# A Leucine Among Charges: Fitting a Nanobody to an AsnC Family Regulator

An oily leucine sits on a helix of this target with charged residues on nearly every side. A binder has to cover the grease and answer the charges at once. The target is an AsnC family transcriptional regulator from Roseobacteraceae, one of a family of DNA-binding proteins that often respond to amino acids.

Target sequence: MTTCVFIQIRCKPGTTYRVAEEIALKEIHSELHSTSGEYDLLMKLYVPSGEDVGKYINDRLLDIPEIERTLTTLTFKAF

Starting nanobody: QVQLVESGGGLVQAGGSLRLSCAASGRTSSDFIMGWFRQAPGKERDIVAAISASGDRTYYADSVKGRFTISRDNAKNTVYLQMNSLKPEDTAVYYCNAKLLTKGFSLGDESWGQGTQVTVSS

Here is the predicted structure of the unmutated complex.
Amino acid sequence: MTTCVFIQIRCKPGTTYRVAEEIALKEIHSELHSTSGEYDLLMKLYVPSGEDVGKYINDRLLDIPEIERTLTTLTFKAF
Amino acid sequence: QVQLVESGGGLVQAGGSLRLSCAASGRTSSDFIMGWFRQAPGKERDIVAAISASGDRTYYADSVKGRFTISRDNAKNTVYLQMNSLKPEDTAVYYCNAKLLTKGFSLGDESWGQGTQVTVSS
């Protein structure tokens, strides 16, 4: 079983394309979208069951220095 | 609208080397994040290596780091995978992949080649 997670990503000014490229290179995401507002990207990904969700995400994003902030939303059920 | 054709696969003894090529046509490869994936029998297709559109960033799966090198030659519209120190577990069909990432950011269409067989004998 997997856990569906949405992550809003705020990037340093002028770097959103670079962050998106890095995510695509590593094949981290299920979906990746540019957004307006406080955050620049919305990423959907699935965390394998048995994994620590926080560690799984951090291990994949840690080496992208242009990320300023993330906001992680766990989901429980899709309707 | 990019067409991808892989070449360079074959049979090689363990410890040997192969160089795979992926020729892009219909559109310049320099617009694309290019990658190599592989699929062994009974397994899912897994990423092997990827290279950014500009060529300045690369990514490698842990299983191939230090042995494989991805590169691109945009004048020839071609991406390469140099595979050294090959092991039997590297046996798979290798696929070239292109992901479009346009200016202003958009993850567009994804294209795949037909694949080239690599077989590493012990």
């Amino acid at each position: 079983m997997t856990t569906c997670v949405f992550i809003q990503i705020r990037c340093k000014p002028g770097t959103t394309y670079r962050v998106a490229e890095e995510i695509a290179l590593k094949e981290i995401h299920s979906e990746l979208h540019s957004t307006s507002g406080e955050y620049d990207l919305l990423m959907k990904l699935y965390v394998p069951s048995g994994e620590d969700v926080g560690k799984y995400i951090n291990d994949r994003l840690l080496d992208i220095p242009e990320i300023e902030r993330t906001l992680t939303t766990l989901t429980f059920k899709a309707f | 609208q990019v067409q991808l054709v892989e070449s360079g696969g074959g049979l090689v003894q363990a410890g040997g080397s192969l160089r795979l090529s992926c020729a892009a046509s219909g559109r310049t490869s320099s617009d694309f994040i290019m990658g190599w994936f592989r699929q062994a029998p009974g397994k899912e297709r897994d990423i092997v290596a990827a290279i950014s559109a500009s060529g300045d960033r690369t990514y490698y799966a842990d299983s191939v780091k230090g042995r494989f090198t991805i590169s691109r030659d945009n004048a020839k519209n071609t991406v390469y995978l140099q595979m050294n120190s090959l092991k039997p577990e590297d046996t798979a069909v290798y696929y070239c992949n292109a992901k479009l990432l346009t200016k202003g950011f958009s993850l567009g269409d994804e294209s795949w080649g037909q694949g080239t067989q690599v077989t590493v004998s012990s």

The leucine is L25 of the target. Around it lie the acids E21, E22 and E27 and the bases R18 and K26, and next to the helix runs a strand containing L32, H33 and S34. In the starting nanobody, CDR2 covers the helix around L25, while CDR3 reaches from E27 across to the strand. Residues are numbered sequentially along each chain.

Every complex here is a computed model, and each verdict on binding is read from how convincing the modelled interface looks, not from an experiment.

## CDR2 over L25 and K26

Q: Tighter or looser binding after Y59F?

A: Neither, really, by prediction. Y59 of the binder lies in CDR2 and rests on the target's L25 and K26, and F59 rests on the same pair. The replacement removes only a hydroxyl that had no listed partner, which probably explains the small effect. The best design so far remains the starting nanobody.

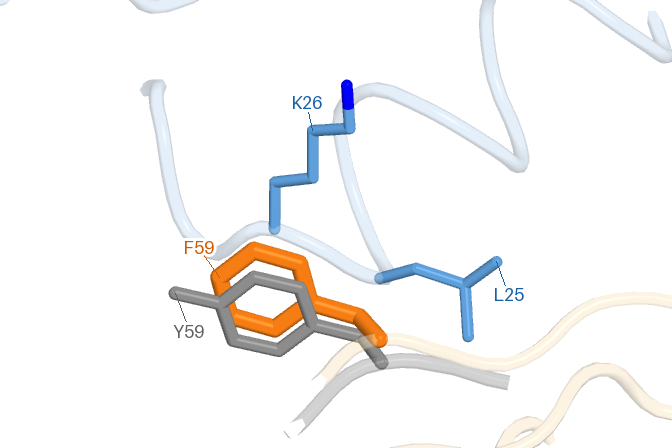
Y59F beside the target's L25 and K26, with the old side chain in gray, the new one in orange and the target in blue. Each close-up shows one of several predicted models, with close polar atoms joined by dashes; only those that persist from model to model count as bonds in the text.

Q: Rate Y59W, K99Y and L101F together as a modification to the binder's binding.

A: Harmful, most likely. Y59 covers L25 and K26, K99 in CDR3 forms a salt bridge with the target's E27, and L101 packs against Y17 and E21. The mutant's own placement is too uncertain to read new contacts from. Tyrosine cannot replace lysine's positive charge beside E27, a plausible part of the loss, but three replacements arrive together. The best design so far is kept.

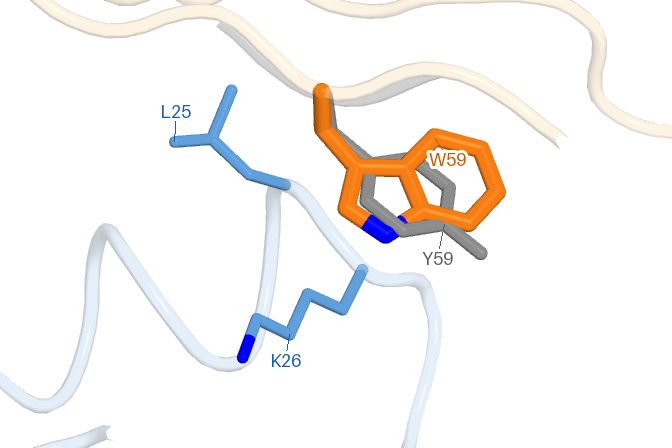
Y59W laid onto the earlier design's pose, near the target's L25 and K26.

## CDR3 along the strand

Q: Does F105G make the binder–target association less stable?

A: No, the association is predicted to become far more stable. F105 of CDR3 packs on the target's A20, S34 and L41, whereas G105 only grazes that area. Its neighbors gain instead: the S106 side chain hydrogen-bonds to S34, including its backbone, and L107 pairs backbone to backbone with L32. I33 loses its packing on L25, and A53 its backbone hydrogen bond to E21. Removing the bulky ring may let the loop settle closer to the strand. This mutant becomes the best design so far.

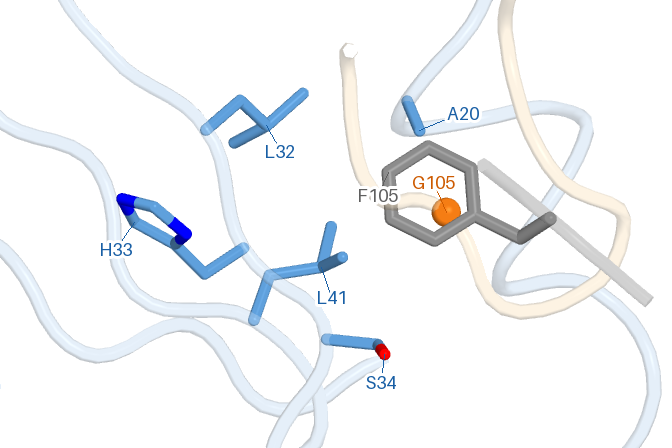
F105G near the target's A20, L32, H33, S34 and L41.

Q: Tell me what I51Y, K99I and K103D do to affinity for the target.

A: Together they are predicted to lower it sharply. K99 holds the salt bridge to E27, while I51 lightly touches L25 and K103 lightly touches Y17. No reliable arrangement emerges for the mutant. Isoleucine has no charge to offer E27, which is a likely contributor, though the shares of the three cannot be separated. The best design so far is unchanged.

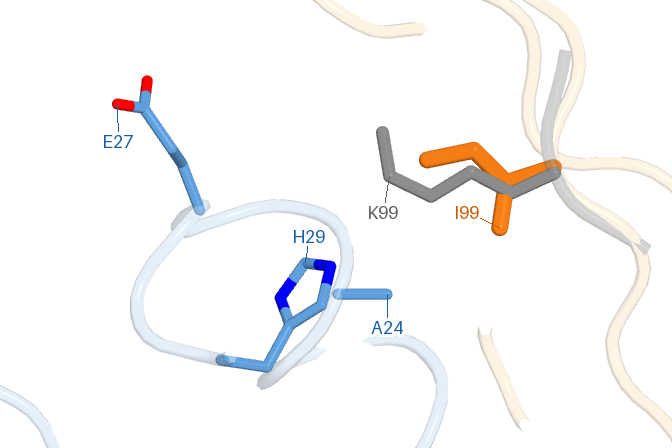
K99I near the target's A24, E27 and H29.

Q: Tighter or looser binding after Y59I, L101D and S106A?

A: Looser, and by a wide margin, according to the model. Y59 packs on L25 and K26, L101 sits against Y17, A20 and E21, and S106 hydrogen-bonds to S34. The mutant's contacts cannot be modelled with confidence. One probable problem is D101, which would put a negative charge where an oily side chain had been, close to the acid E21. The mutant is set aside, with blame still shared among the three.

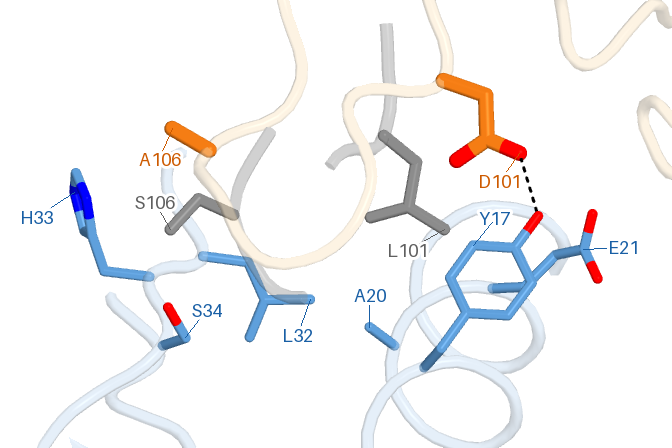
S106A and L101D near the target's Y17, A20, E21, L32, H33 and S34.

## The acidic face of the helix

Q: Rate A53S with R57K as a modification to the binder's binding.

A: Strongly harmful, most likely. R57 in CDR2 forms a salt bridge with the target's E22, close to R18. K57 keeps the positive charge but packs on L25 instead, and the salt bridge is gone. S53 makes only slight contact with Y17 and E21, much as A53 did with E21. Losing the E22 pairing is the likelier cause, though the pair was not tested apart. The best design so far stays.

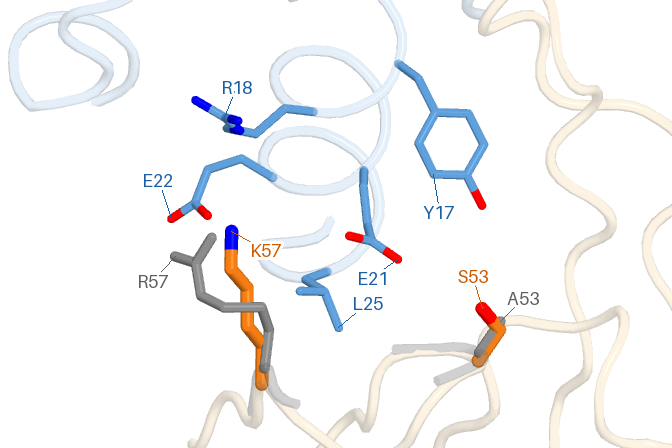
R57K and A53S near the target's Y17, R18, E21, E22 and L25.

Q: Does combining Y59E with S106G make the binder–target association less stable?

A: No, the association is predicted to become more stable. E59 still packs on L25 and K26 and adds a salt bridge to K26, although it also sits near the like-charged E22. G106 gives up the serine's hydrogen bonds to S34, but the backbone of G104 now makes one there. R57 shifts too, packing on L25 and lying nearer K26 than R18. The new charge pairing with K26 probably helps, but the two replacements share the credit. This mutant is now the best design so far.

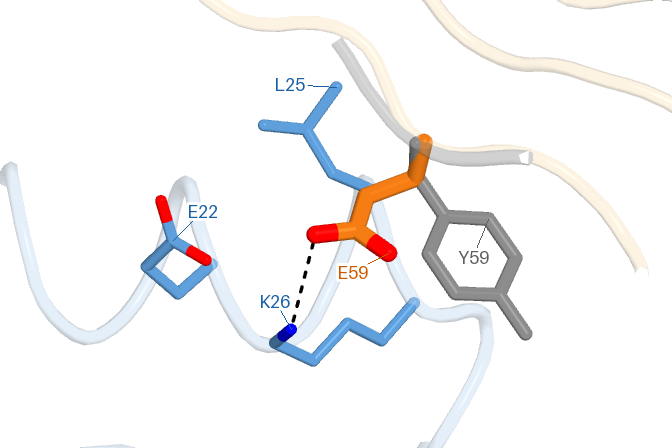
Y59E near the target's E22, L25 and K26.

Q: Tell me what I33V, A53P and G104L do to affinity for the target.

A: As a trio, they are predicted to raise it. I33 of CDR1 had been packing on E21, while V33 packs on the oily A24 and L25. P53 rests on E21, where A53 made only slight contact. L104 loses the backbone hydrogen bond to S34 and lightly touches T16, S34 and L41. The better match of oily V33 to oily neighbors may contribute, but nothing isolates it. The trio is carried forward as the best design so far.

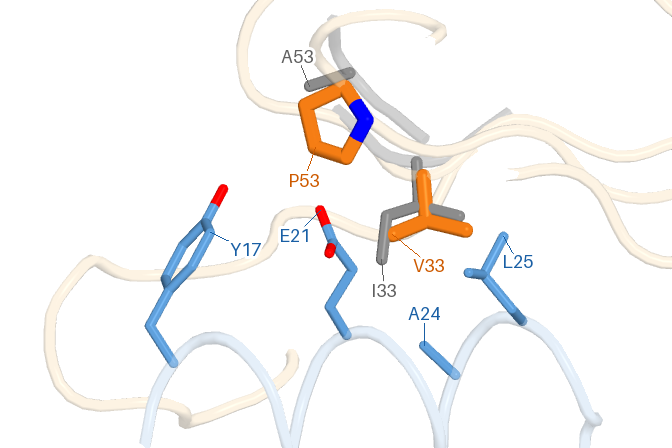
I33V and A53P near the target's Y17, E21, A24 and L25.

## CDR1 and its neighbors at L25

Q: Tighter or looser binding after V33G and T102S?

A: Far looser, the prediction says. V33 packs on A24 and L25, and T102 in CDR3 only brushes Y17. The mutant has no dependable pose, so its new contacts stay unknown. Glycine has no side chain to cover the two oily target residues, which probably matters more than the mild change at T102, though they were tried as a pair. The best design so far holds.

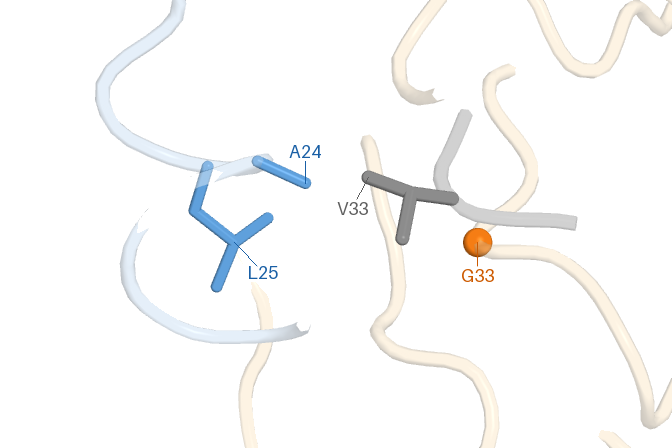
V33G near the target's A24 and L25.

Q: Rate A50L, E59I and T102W together as a modification to the binder's binding.

A: Very harmful, most likely. A50 packs on L25, E59 both packs on L25 and K26 and forms a salt bridge with K26, and T102 lightly meets Y17. The modelled mutant is too uncertain to show what replaces these contacts. Isoleucine cannot keep the charge pairing with K26, and two of the replacements add bulk, but their effects cannot be told apart. The best design so far does not change.

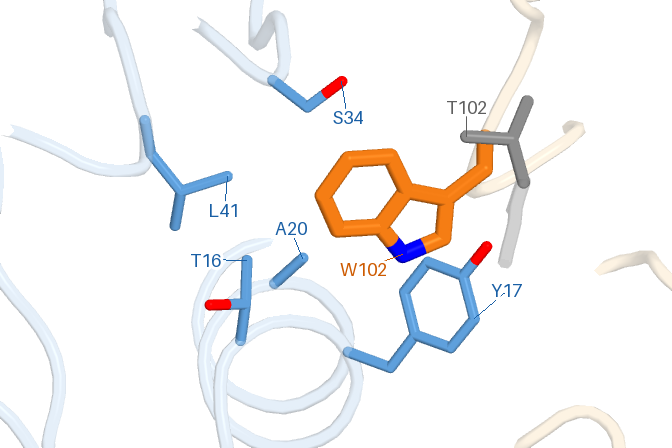
T102W near the target's T16, Y17, A20, S34 and L41.

## The lysine at E27

Q: Does K99Y make the binder–target association less stable?

A: Yes, the association is predicted to become much less stable. K99 forms a salt bridge with the target's E27 and also packs on H29. Y99 gets no trustworthy placement. This replacement stands alone, so the loss belongs to it, and the likeliest reason is that tyrosine lacks the positive charge that E27 pairs with. K99 stays in the best design so far.

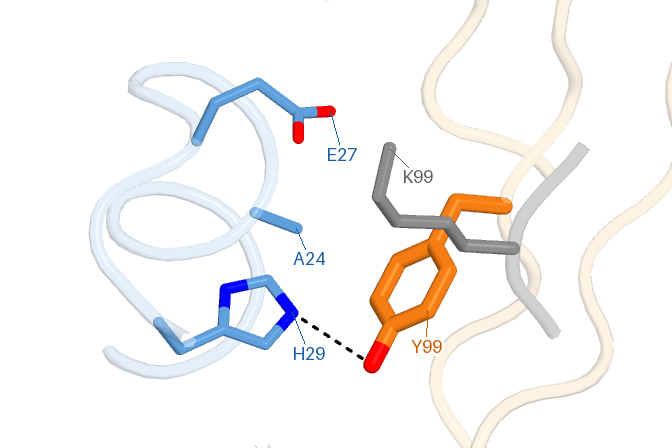
K99Y near the target's A24, E27 and H29.

## The small residues of CDR2

Q: Tell me what I51G and S52D do to affinity for the target.

A: The pair is predicted to lower it greatly. G51 touches L25 as lightly as I51 did. D52 still packs on E21 and L25, as S52 does, but now sets a negative charge near E21. Elsewhere, D31 gains a hydrogen bond to Y17, D56 moves away from E21, and E59 loses its salt bridge to K26. Repulsion between D52 and E21 is a reasonable suspect, not a proven one. The best design so far is retained.

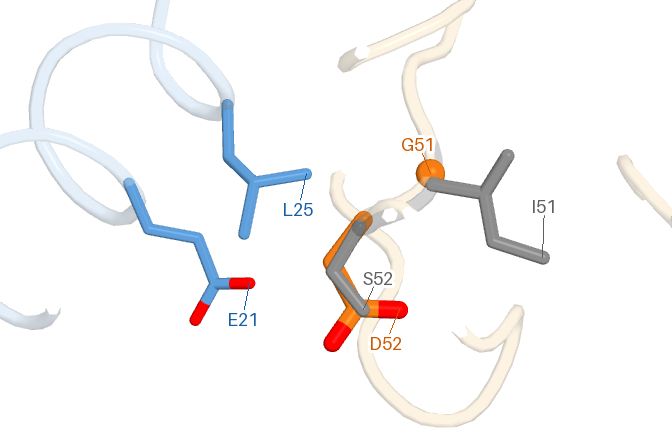
S52D and I51G near the target's E21 and L25.

## CDR3 between helix and strand

Q: Tighter or looser binding after L101F and L104Y?

A: Much looser, by prediction. F101 packs on Y17, A20 and E21, exactly as L101 does. Y104 keeps a faint touch on S34 but loses those L104 had with T16 and L41. Such small differences do not explain so large a drop, and the two replacements cannot be separated. The best design so far stands.

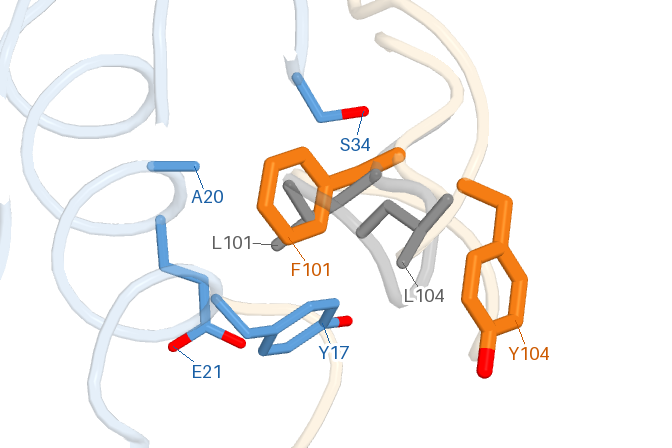
L101F and L104Y near the target's Y17, A20, E21 and S34.

Q: Rate L107F as a modification to the binder's binding.

A: Very harmful, most likely. L107 packs on A24, H29 and L32 and pairs with L32 through the backbone. F107 keeps all of that and adds A20 and I23. More contact does not bring a better prediction here, and the contacts alone do not say why; the larger ring may crowd the site. L107 remains in the best design so far.

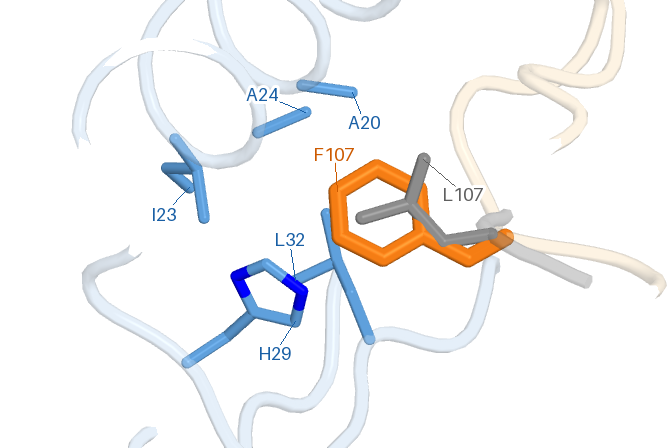
L107F near the target's A20, I23, A24, H29 and L32.

Q: Does pairing R57L with L107I make the binder–target association less stable?

A: Yes, the association is predicted to become less stable. I107 reproduces every contact of L107, including the backbone pairing with L32. L57 packs on L25 but drops the salt bridge that R57 makes with E22. S52 also loses its packing on E21 and L25, and E59 is no longer near E22. The missing charge pair at E22 is the more visible loss, though the test was joint. The best design so far is kept.

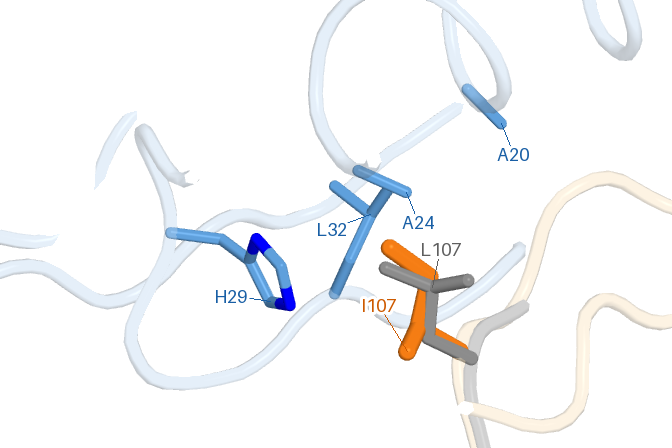
L107I near the target's A20, A24, H29 and L32.

Q: Tell me what S52W and G105P do to affinity for the target.

A: Together they are predicted to lower it severely. S52 packs on E21 and L25, and G105 lightly touches A20, L32, S34 and L41. The mutant cannot be placed with any assurance. Both replacements are bulkier than what they replace, so crowding is possible, but neither can be singled out. The best design so far is unaltered.

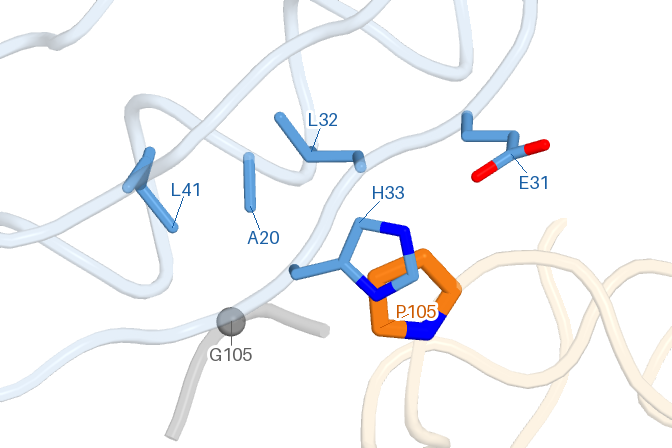
G105P laid onto the earlier design's pose, near the target's A20, E31, L32, H33 and L41.

Q: Tighter or looser binding after E59Y, G105F and G106S?

A: Considerably looser, the model suggests. All three positions return to the residues of the starting nanobody. E59 had its salt bridge to K26, while G105 and G106 lay lightly along the strand near L32 and S34. The mutant's pose is not reliable. F105 restores the bulk whose removal was favored on its own earlier, so it is a fair suspect within the trio. The best design so far goes on unchanged.

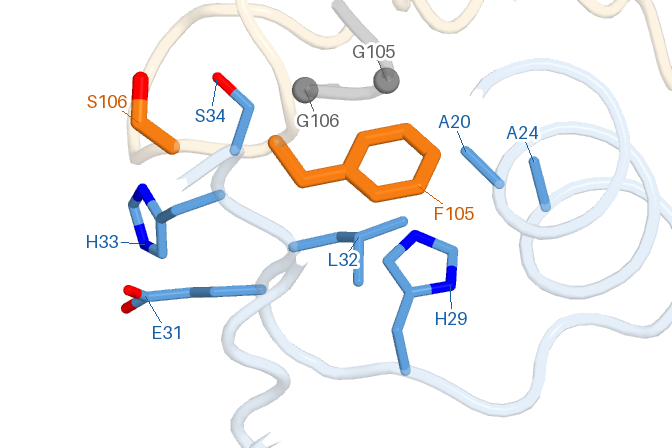
G105F and G106S laid onto the earlier design's pose, near the target's A20, A24, H29, E31, L32, H33 and S34.

Q: Rate S52P as a modification to the binder's binding.

A: Severely harmful, most likely. P52 still packs on E21 and L25, just as S52 does. The losses are next door: V33 no longer packs on L25, nor P53 on E21. Proline is rigid, and a second one beside P53 may disturb the loop. S52 stays.

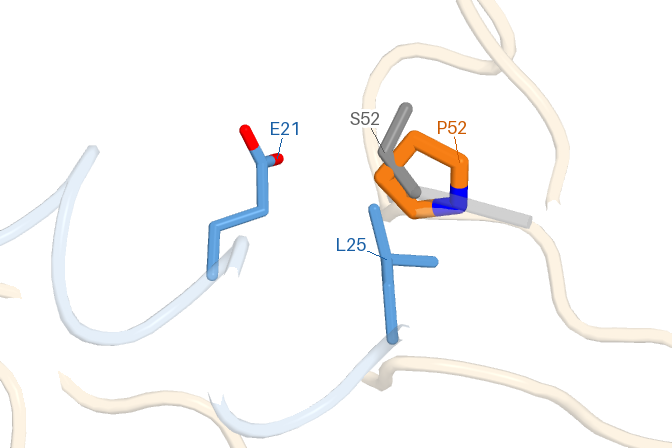
S52P near the target's E21 and L25.

## What this target wants from a binder

The overall best is the mutant that added I33V, A53P and G104L to the earlier F105G, Y59E and S106G. It is predicted to bind far better than the starting nanobody, though confidence in its interface is only moderate.

Final design: QVQLVESGGGLVQAGGSLRLSCAASGRTSSDFVMGWFRQAPGKERDIVAAISPSGDRTEYADSVKGRFTISRDNAKNTVYLQMNSLKPEDTAVYYCNAKLLTKLGGLGDESWGQGTQVTVSS

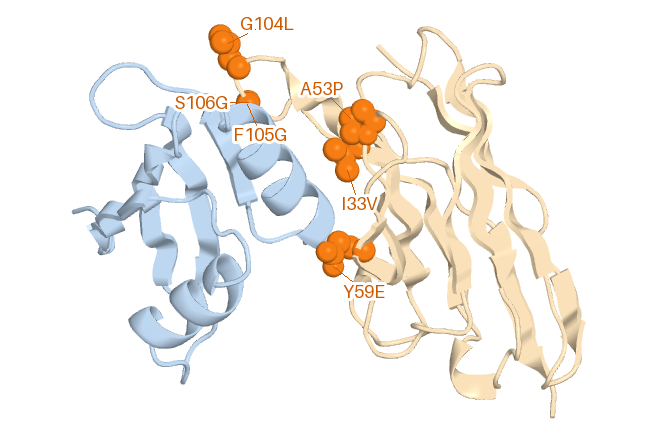
The whole final complex, with the target in pale blue, the binder in pale orange and the side chains changed from the start as orange spheres.

The predictions favor a positive side chain facing E27. K99 fills that role, and K99Y fails even alone. They also favor arginine at 57, paired with E22; lysine and leucine both fare worse there, though always with a companion replacement.

Over L25, the predictions favor a modest oily residue at 33 and a small serine at 52. S52P fails alone, while aspartate and tryptophan fail in company. At 59, phenylalanine matches tyrosine, and glutamate, which can pair with K26, arrives in a favored pair.

Along the strand, glycine at 105 has the clearest support, since F105G helps by itself. Leucine suits 107: phenylalanine fails alone, and isoleucine falls short alongside R57L. Leucine at 101 is also best kept, though its replacements were only tried in groups.

What to avoid is bulk where CDR3 meets the strand, the loss of positive charge facing E22 and E27, and, more tentatively, new negative charge beside E21. Extra contact is no guarantee either, as L107F shows.